Designing a minibinder against a PPOX class F420-dependent oxidoreductase

A tryptophan on a loop is the most distinctive residue of this site on a PPOX class F420-dependent oxidoreductase from the Terrabacteria group. The site also includes a methionine and several arginines and lysines. All structures and outcomes here are computed rather than measured, with effects on binding judged from predicted complexes.

Target sequence: MSNTIPETYRDLLDGAVVVTLVTLMPDNQPQATPVWASYDGTHIWVNTAKGRQKYKNMMERPKVTVLAVDPKNPYRYLEIRGEVQEVNEEQGLEHINSLSELYRGEPDYYRRNEAMRGKETRVVFKIKPTNVNASG

Starting binder, 70 residues: NFIDSLTPKEVEKIYTKMVDIYIASGNSKEVLQVFIELLKEALSETKNEEKKELLEDQIFLFEFYAIFDQ

The two are predicted to dock like this:
């Protein structure tokens, strides 16, 4: 196994693919949730609000798994084991807006939800891949 | 019906209170489900197009949060 994401599987991270983020609860129970993600060539970026359970999980236990399954072929996937290397509040809003544009075509995440704007703090978790399994 | 007595701005204000309650609940999915059901009832009762669009957007957003507890 390698810590490098194969070029032929980059589409599963660079495109609008909903991924599964697995984090560890305080009792080490895995918690899996669907999330948006982006990849900058070094880190996988996920975005959550401060105070959410996955925020707390990753702050205390930085080992995570990201599973990206090809939406057109459920036997084609990336399993990425990784570790949170950076937690960044300052980039939170810009990043969720960029994800909103990629996944929904809307560069302002809060455009149609003004009631939520300014009522949460968005945080980027930057995950370094440590073990990559590409199959399919 | 009740939704017909509200202006579009009042519909937005009620939605804002629902969001505040959802946040105060610790992002409870049960709270979202209750609100989604109430918004769907309101949608079925109004013929005003501006209100319908607001309610459709609000339902979509709450359903999105229920799925993507991001």
């Amino acid at each position: 196994m390698s810590n490098t994401i194969p070029e032929t599987y980059r589409d599963l991270l660079d495109g609008a693919v909903v991924v599964t983020l697995v984090t560890l609860m305080p009792d080490n129970q895995p918690q899996a949730t669907p999330v948006w993600a982006s990849y900058d060539g070094t880190h996988i970026w996920v975005n959550t609000a401060k105070g959410r359970q996955k925020y707390k999980n990753m702050m205390e236990r930085p080992k995570v798994t990201v599973l990206a399954v090809d939406p057109k072929n459920p036997y084609r996937y990336l399993e990425i084991r990784g570790e949170v290397q950076e937690v960044n509040e300052e980039q939170g809003l810009e990043h969720i807006n960029s994800l909103s544009e990629l996944y929904r075509g809307e560069p302002d995440y809060y455009r149609r939800n003004e009631a939520m704007r300014g009522k949460e703090t968005r945080v980027v978790f930057k995950i370094k891949p440590t073990n990559v399994n590409a199959s399919g | 019906n009740f939704i017909d007595s509200l202006t579009p701005k009042e519909v937005e204000k009620i939605y804002t209170k629902m969001v505040d309650i959802y946040i105060a609940s610790g992002n409870s999915k049960e709270v979202l489900q209750v609100f989604i059901e109430l918004l769907k009832e309101a949608l079925s009762e109004t013929k005003n197009e501006e209100k319908k669009e607001l309610l459709e957007d609000q339902i979509f957003l709450f359903e999105f949060y229920a799925i993507f507890d991001q």

Each mutant is made from the best design so far, called the reference, and compared with it. Substitutions are always in the binder, which meets the target mainly through helices 1 and 3.

Problem. Y15 in helix 1 hydrogen-bonds to target N113, while loop residue N27 rests against target R52 and hydrogen-bonds to it. Evaluate the effect of Y15W with N27D on predicted affinity.

Solution. Predicted affinity decreases, and the starting design remains the reference. The mutant cannot be placed reliably, so there is no evidence that the aspartate pairs with the arginine. Losing the tyrosine hydroxyl may contribute.

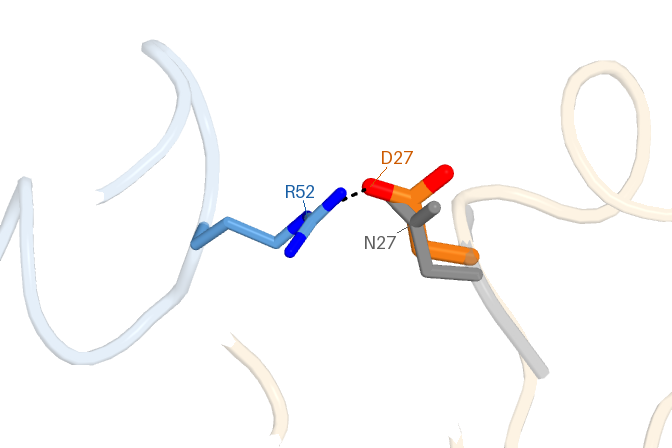
N27D beside target R52, with the old side chain gray, the new one orange and the target blue. Throughout, dashed lines are the polar contacts of just the one model drawn; the discussion ignores those that don't recur across predictions.

Problem. D20 in helix 1 forms a salt bridge with target K119, and F68 in helix 3 lies against target V18 and P34. True or false: D20E with F68P weakens predicted binding.

Solution. True, predicted binding becomes much weaker, and the pair is dropped. No dependable complex emerges. Proline removes an aromatic ring and tends to disrupt helices, a plausible cause, though the longer acid may also matter.

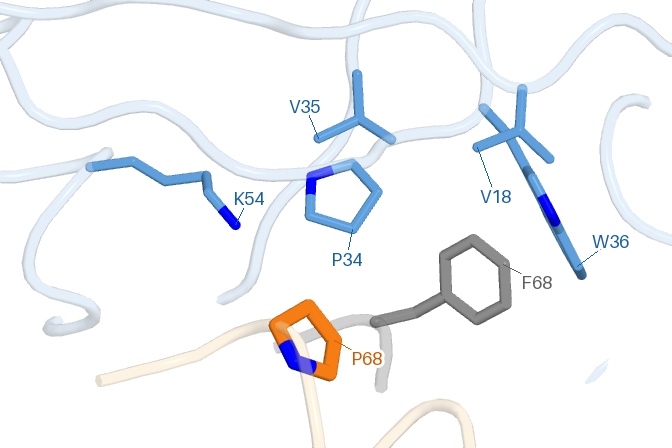
F68P with target V18, P34, V35, W36 and K54.

Problem. In helix 3, Y65 hydrogen-bonds to target N113 and leans on M116, while I67 only grazes target P34. Does predicted binding get worse or better with Y65I and I67A?

Solution. Worse, most likely, so the reference stands. The new contacts are uncertain, but isoleucine cannot make the tyrosine's hydrogen bond and offers no polar interaction in exchange, which may explain the loss.

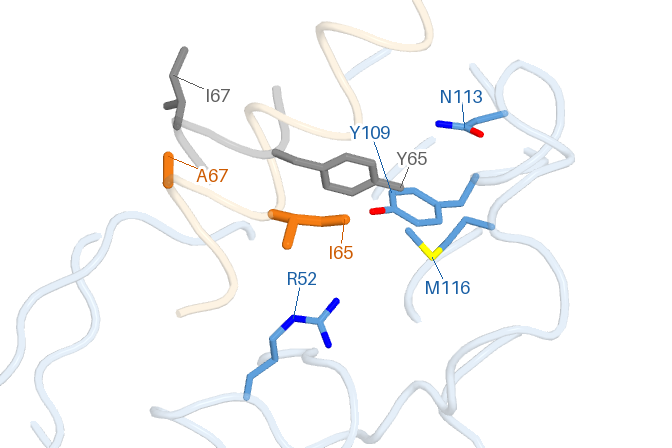
Y65I and I67A with target R52, Y109, N113 and M116.

Problem. F64 in helix 3 sits against target W36 and Y109, and its neighbor Y65 meets target N113 and M116. Evaluate the effect of F64L with Y65L on modelled affinity.

Solution. Modelled affinity decreases, and neither leucine is kept. The binder's placement is unresolved. Leucine suits a helix and is hydrophobic, but those qualities alone seem unable to replace this aromatic pair.

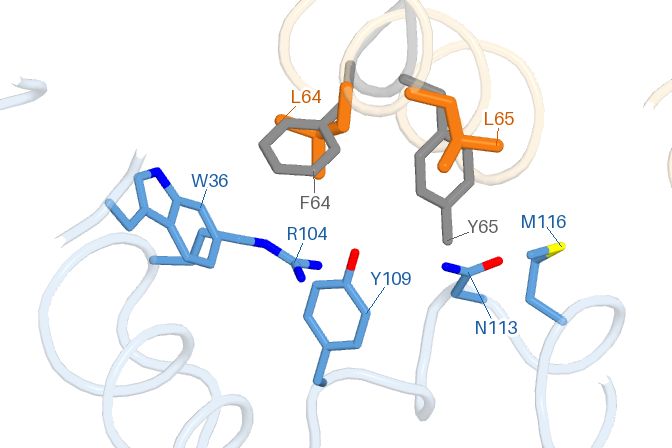
F64L and Y65L with target W36, R104, Y109, N113 and M116.

Problem. Y15 hydrogen-bonds to target N113, and F68 touches target V18 and P34. True or false: Y15F with F68Y is expected to make a weaker binder.

Solution. True, it is expected to be weaker and is set aside. The model gives no trustworthy arrangement. One ring loses a hydroxyl beside a polar partner and the other gains one beside nonpolar partners, and either change could be costly.

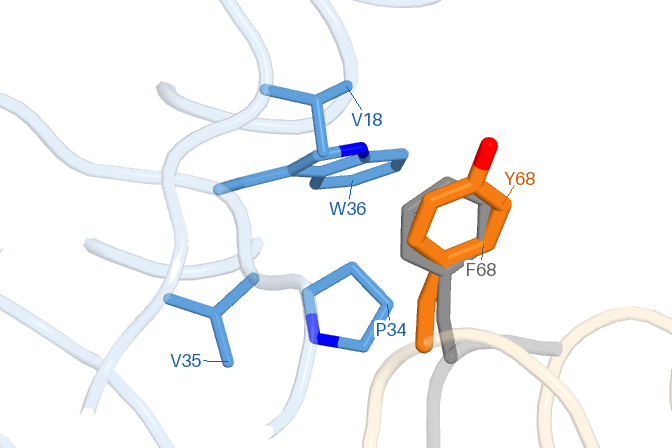
F68Y with target V18, P34, V35 and W36.

Problem. Y15H replaces the tyrosine bonded to target N113, and F64G removes the ring lying on target W36 and Y109. Is predicted binding worse or better?

Solution. Worse, most likely, and the reference is unchanged. H15 only brushes target N113 and A115, and G64 has no lasting contact. Elsewhere, T16 leaves target A115, F68 leaves target V18, and N27 loses its hydrogen bond to target R52. Glycine's flexibility and missing side chain may help loosen the interface.

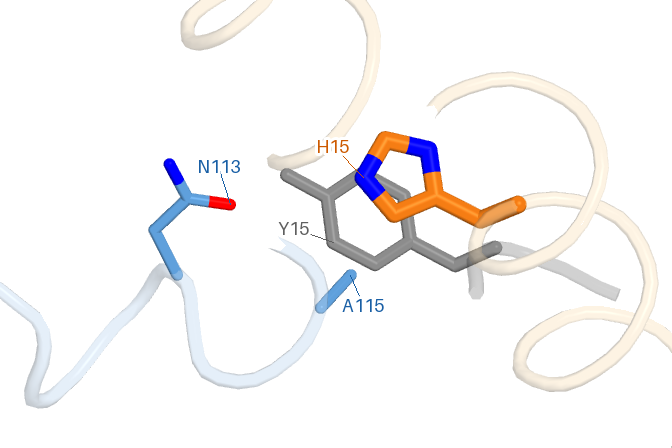
Y15H with target N113 and A115.

Problem. Y65 engages target N113 and M116, while D69, a helical turn later, forms a salt bridge with target R52. Evaluate the effect of Y65E with D69V on predicted affinity.

Solution. Predicted affinity increases, and this mutant becomes the reference. E65 takes over the salt bridge to target R52, despite the like charge of target E120 nearby, and V69 only skims target R52 and K54. The backbone of F68 gains a hydrogen bond to target R52, and that of Q70 bonds to the backbone of target K54. Moving the acid may seat the binder's tail better, apparently outweighing the loss of the T16 contact with target A115 and of the hydrogen bonds from Y15 and N27.

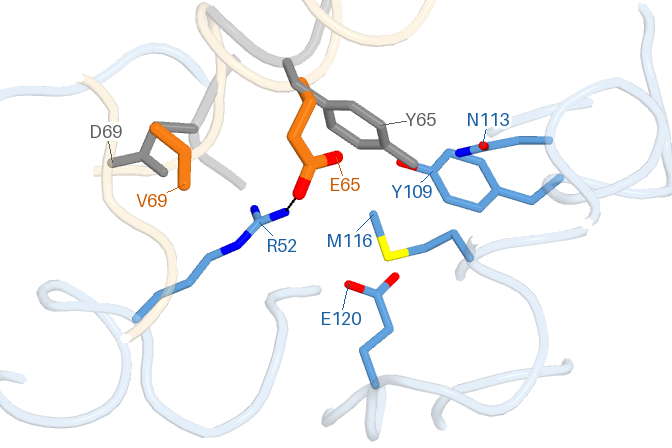
Y65E and D69V with target R52, Y109, N113, M116 and E120.

Problem. F64 now rests on target W36 and R104, and the terminal Q70 pairs backbone to backbone with target K54. True or false: F64V with Q70N weakens computed binding.

Solution. True, computed binding is weaker, and the pair is discarded. N70 preserves the backbone bond, but V64 makes no stable contact and F68 loses touch with target W36. The missing ring at position 64 is the likelier cause.

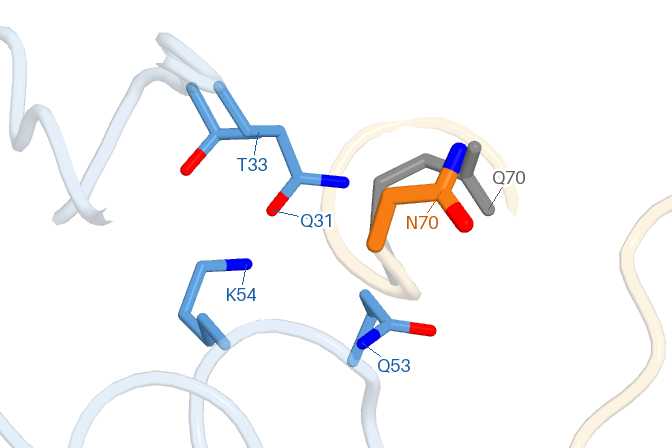
Q70N with target Q31, T33, Q53 and K54.

Problem. F68 nestles against target P34, V35 and W36, with its backbone bonded to R52 and K54, and Q70 holds the backbone of target K54. Can you tell whether predicted binding gets worse or better with F68W and Q70H?

Solution. Much worse, most likely, so the reference holds. No convincing bound arrangement is found. Tryptophan may be too bulky for the space phenylalanine occupies, although the histidine's share is unknown.

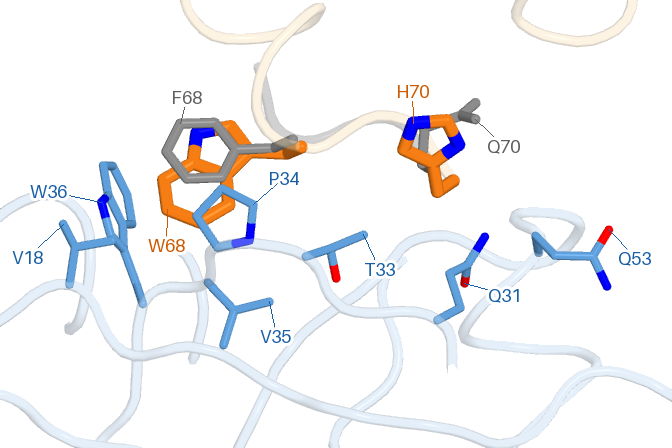
F68W and Q70H with target V18, Q31, T33, P34, V35, W36 and Q53.

Problem. Y22 in helix 1 lies on target M116, and V69 scarcely reaches target R52 and K54. Evaluate the effect of Y22M with V69D on modelled affinity.

Solution. Modelled affinity decreases, and neither substitution is kept. M22 still meets target M116, while D69 regains the salt bridge to target R52 and bonds through its backbone to K54. Y15 and Q70 gain hydrogen bonds to target N113 and W36, respectively. However, F68 trades target V35 and W36 for V18, suggesting that added polar contacts may not repay a displaced ring.

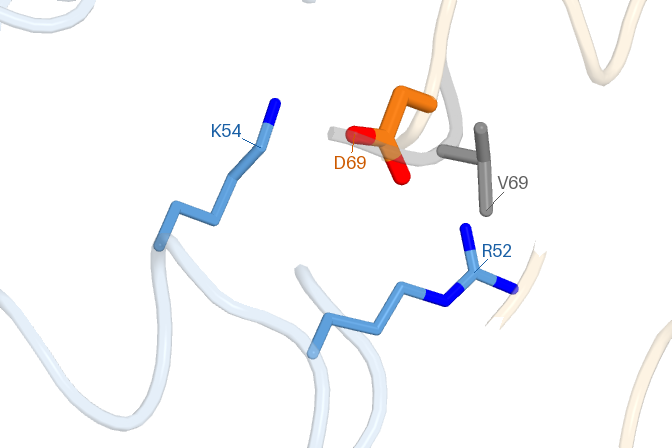
V69D with target R52 and K54.

Problem. L61 in helix 3 contacts target R112 and N113, and E65 pairs with target R52 close to E120. True or false: L61I with E65A weakens predicted binding.

Solution. True, it is predicted to be far weaker and is dropped. Its contacts cannot be assigned reliably. Alanine gives up the salt bridge, probably a greater cost than any repulsion it relieves, and the branching of isoleucine near the backbone may suit the helix less well.

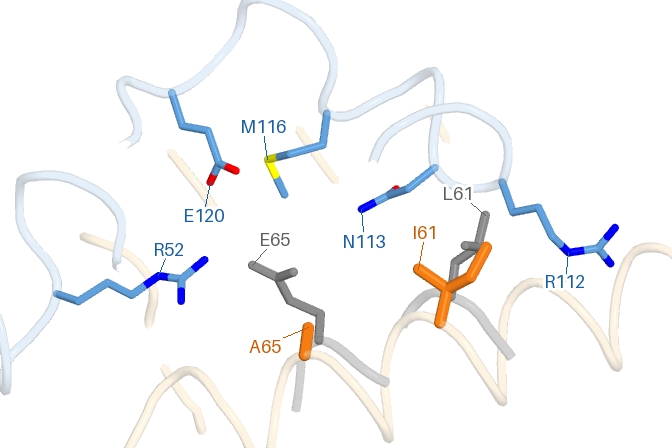
L61I and E65A with target R52, R112, N113, M116 and E120.

Problem. Neither E49 nor D57, both in helix 3, has a consistent contact with the target. Does modelled binding get worse or better with E49P and D57E?

Solution. Much better, most likely, and this mutant is the new reference. E57 forms a salt bridge with target R112, plausibly helped by its longer side chain. Y15 recovers its hydrogen bond to target N113, and both Y15 and T16 settle against target A115. P49 has no stable contact, but it could shape the early part of the helix, so the credit cannot be divided.

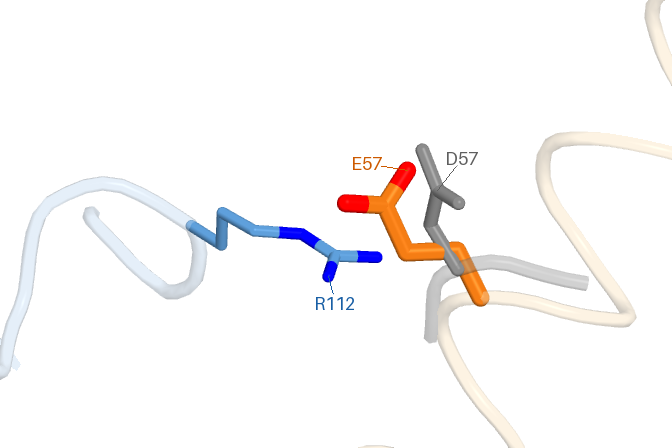
D57E with target R112.

Problem. In helix 1, V19 touches target A115 and M116, and Y22 also covers that methionine. Evaluate the effect of V19I with Y22L on predicted affinity.

Solution. Predicted affinity decreases sharply, and the reference stays. I19 keeps the same partners, but L22 hardly reaches target M116, and F60 loses contact with target R104. Poorer coverage of the methionine, crowding by isoleucine, or both may be responsible.

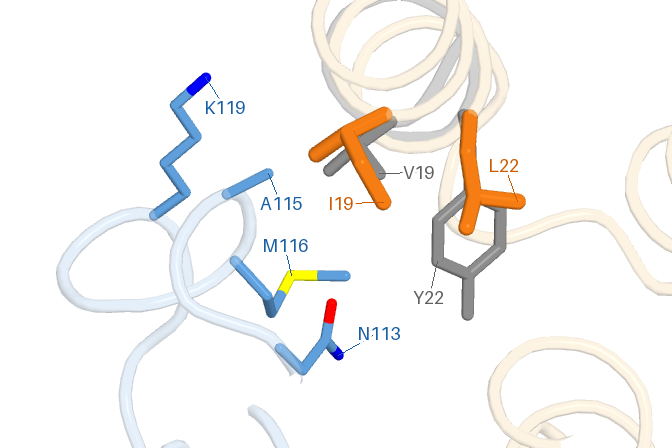
V19I and Y22L with target N113, A115, M116 and K119.

Problem. In helix 3, F60 leans on target R104 and L61 on target N113. True or false: F60Y with L61A weakens computed binding.

Solution. False, computed binding becomes stronger, and both substitutions enter the reference. Y60 lies against target R112, and A61 still touches target N113. Contacts lapse between T16 and target A115, F64 and target R104, and the backbones of Q70 and target Q53. The small, helix-favoring alanine may let the neighboring ring settle differently, but neither change is tested alone.

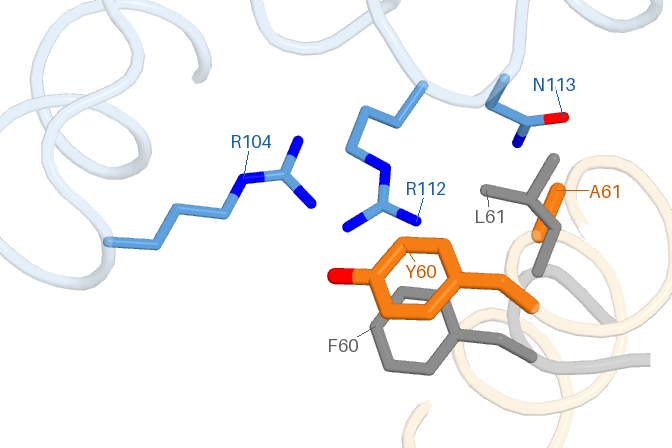
F60Y and L61A with target R104, R112 and N113.

Problem. E57 forms a salt bridge with target R112, and Y60 rests on the same arginine. Is predicted binding worse or better with E57D and Y60F?

Solution. Worse, most likely, so E57 and Y60 remain. D57 retains the salt bridge and F60 the packing, so the contacts do not explain the difference.

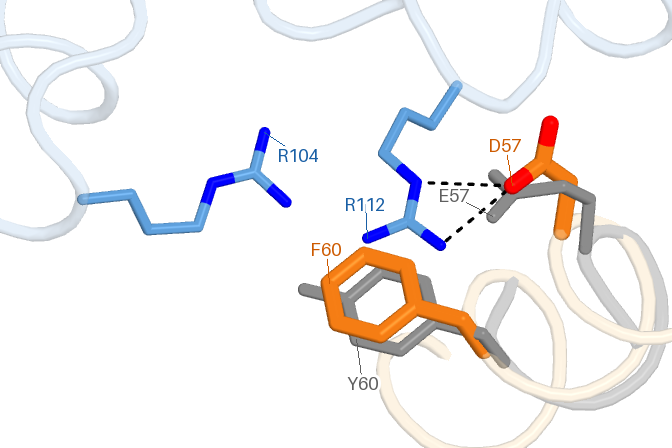
E57D and Y60F with target R104 and R112.

Problem. V19 sits on target A115 and M116, and F64 on target W36 and Y109. Evaluate the effect of V19I with F64I on modelled affinity.

Solution. Modelled affinity decreases greatly, and the mutant is not kept. I19 adds a contact with target K119 and Q58 gains a hydrogen bond to target N113, but I64 finds no steady partner. I23 also leaves target M116, and N27 leaves target R52. Losing the ring probably hurts again, and the extra bulk at position 19 may shift helix 1.

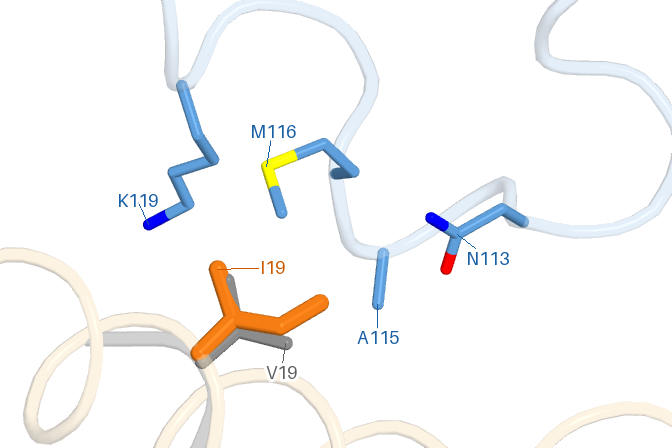
V19I with target N113, A115, M116 and K119.

The best design overall carries E49P, D57E, F60Y, L61A, Y65E and D69V. It is predicted to bind far better than the start, and its interface is modelled with confidence.

Final sequence: NFIDSLTPKEVEKIYTKMVDIYIASGNSKEVLQVFIELLKEALSETKNPEKKELLEEQIYAFEFEAIFVQ

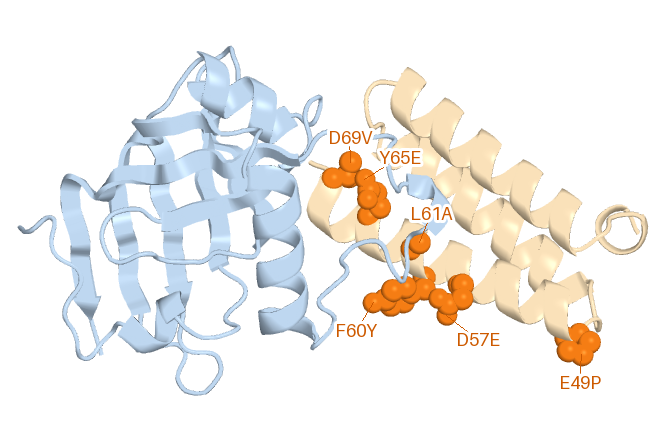
The whole final complex, with the target pale blue, the binder pale orange and the side chains that differ from the start as orange spheres.

The predictions favor a binder with phenylalanine at position 64 against target W36 and Y109, and at 68 against target P34, V35 and W36. They favor glutamates at 57 and 65 to pair with target R112 and R52, tyrosine at 60 together with alanine at 61, and a tail whose backbone can bond to target R52 and K54. Proline at 49 and valine at 69 accompany the gains with little or no direct contact. In helix 1, the favored design keeps Y15, V19, Y22 and I23 around target A115 and M116, with D20 paired to target K119.

The predictions disfavor nonaromatic residues at 64, proline or larger rings at 68, nonpolar residues at 65, isoleucine at 19, and replacing the tyrosines at 15 and 22. Each of these changes comes with a second substitution, so the best-supported warning is the one that recurs most often: avoid removing the ring at position 64.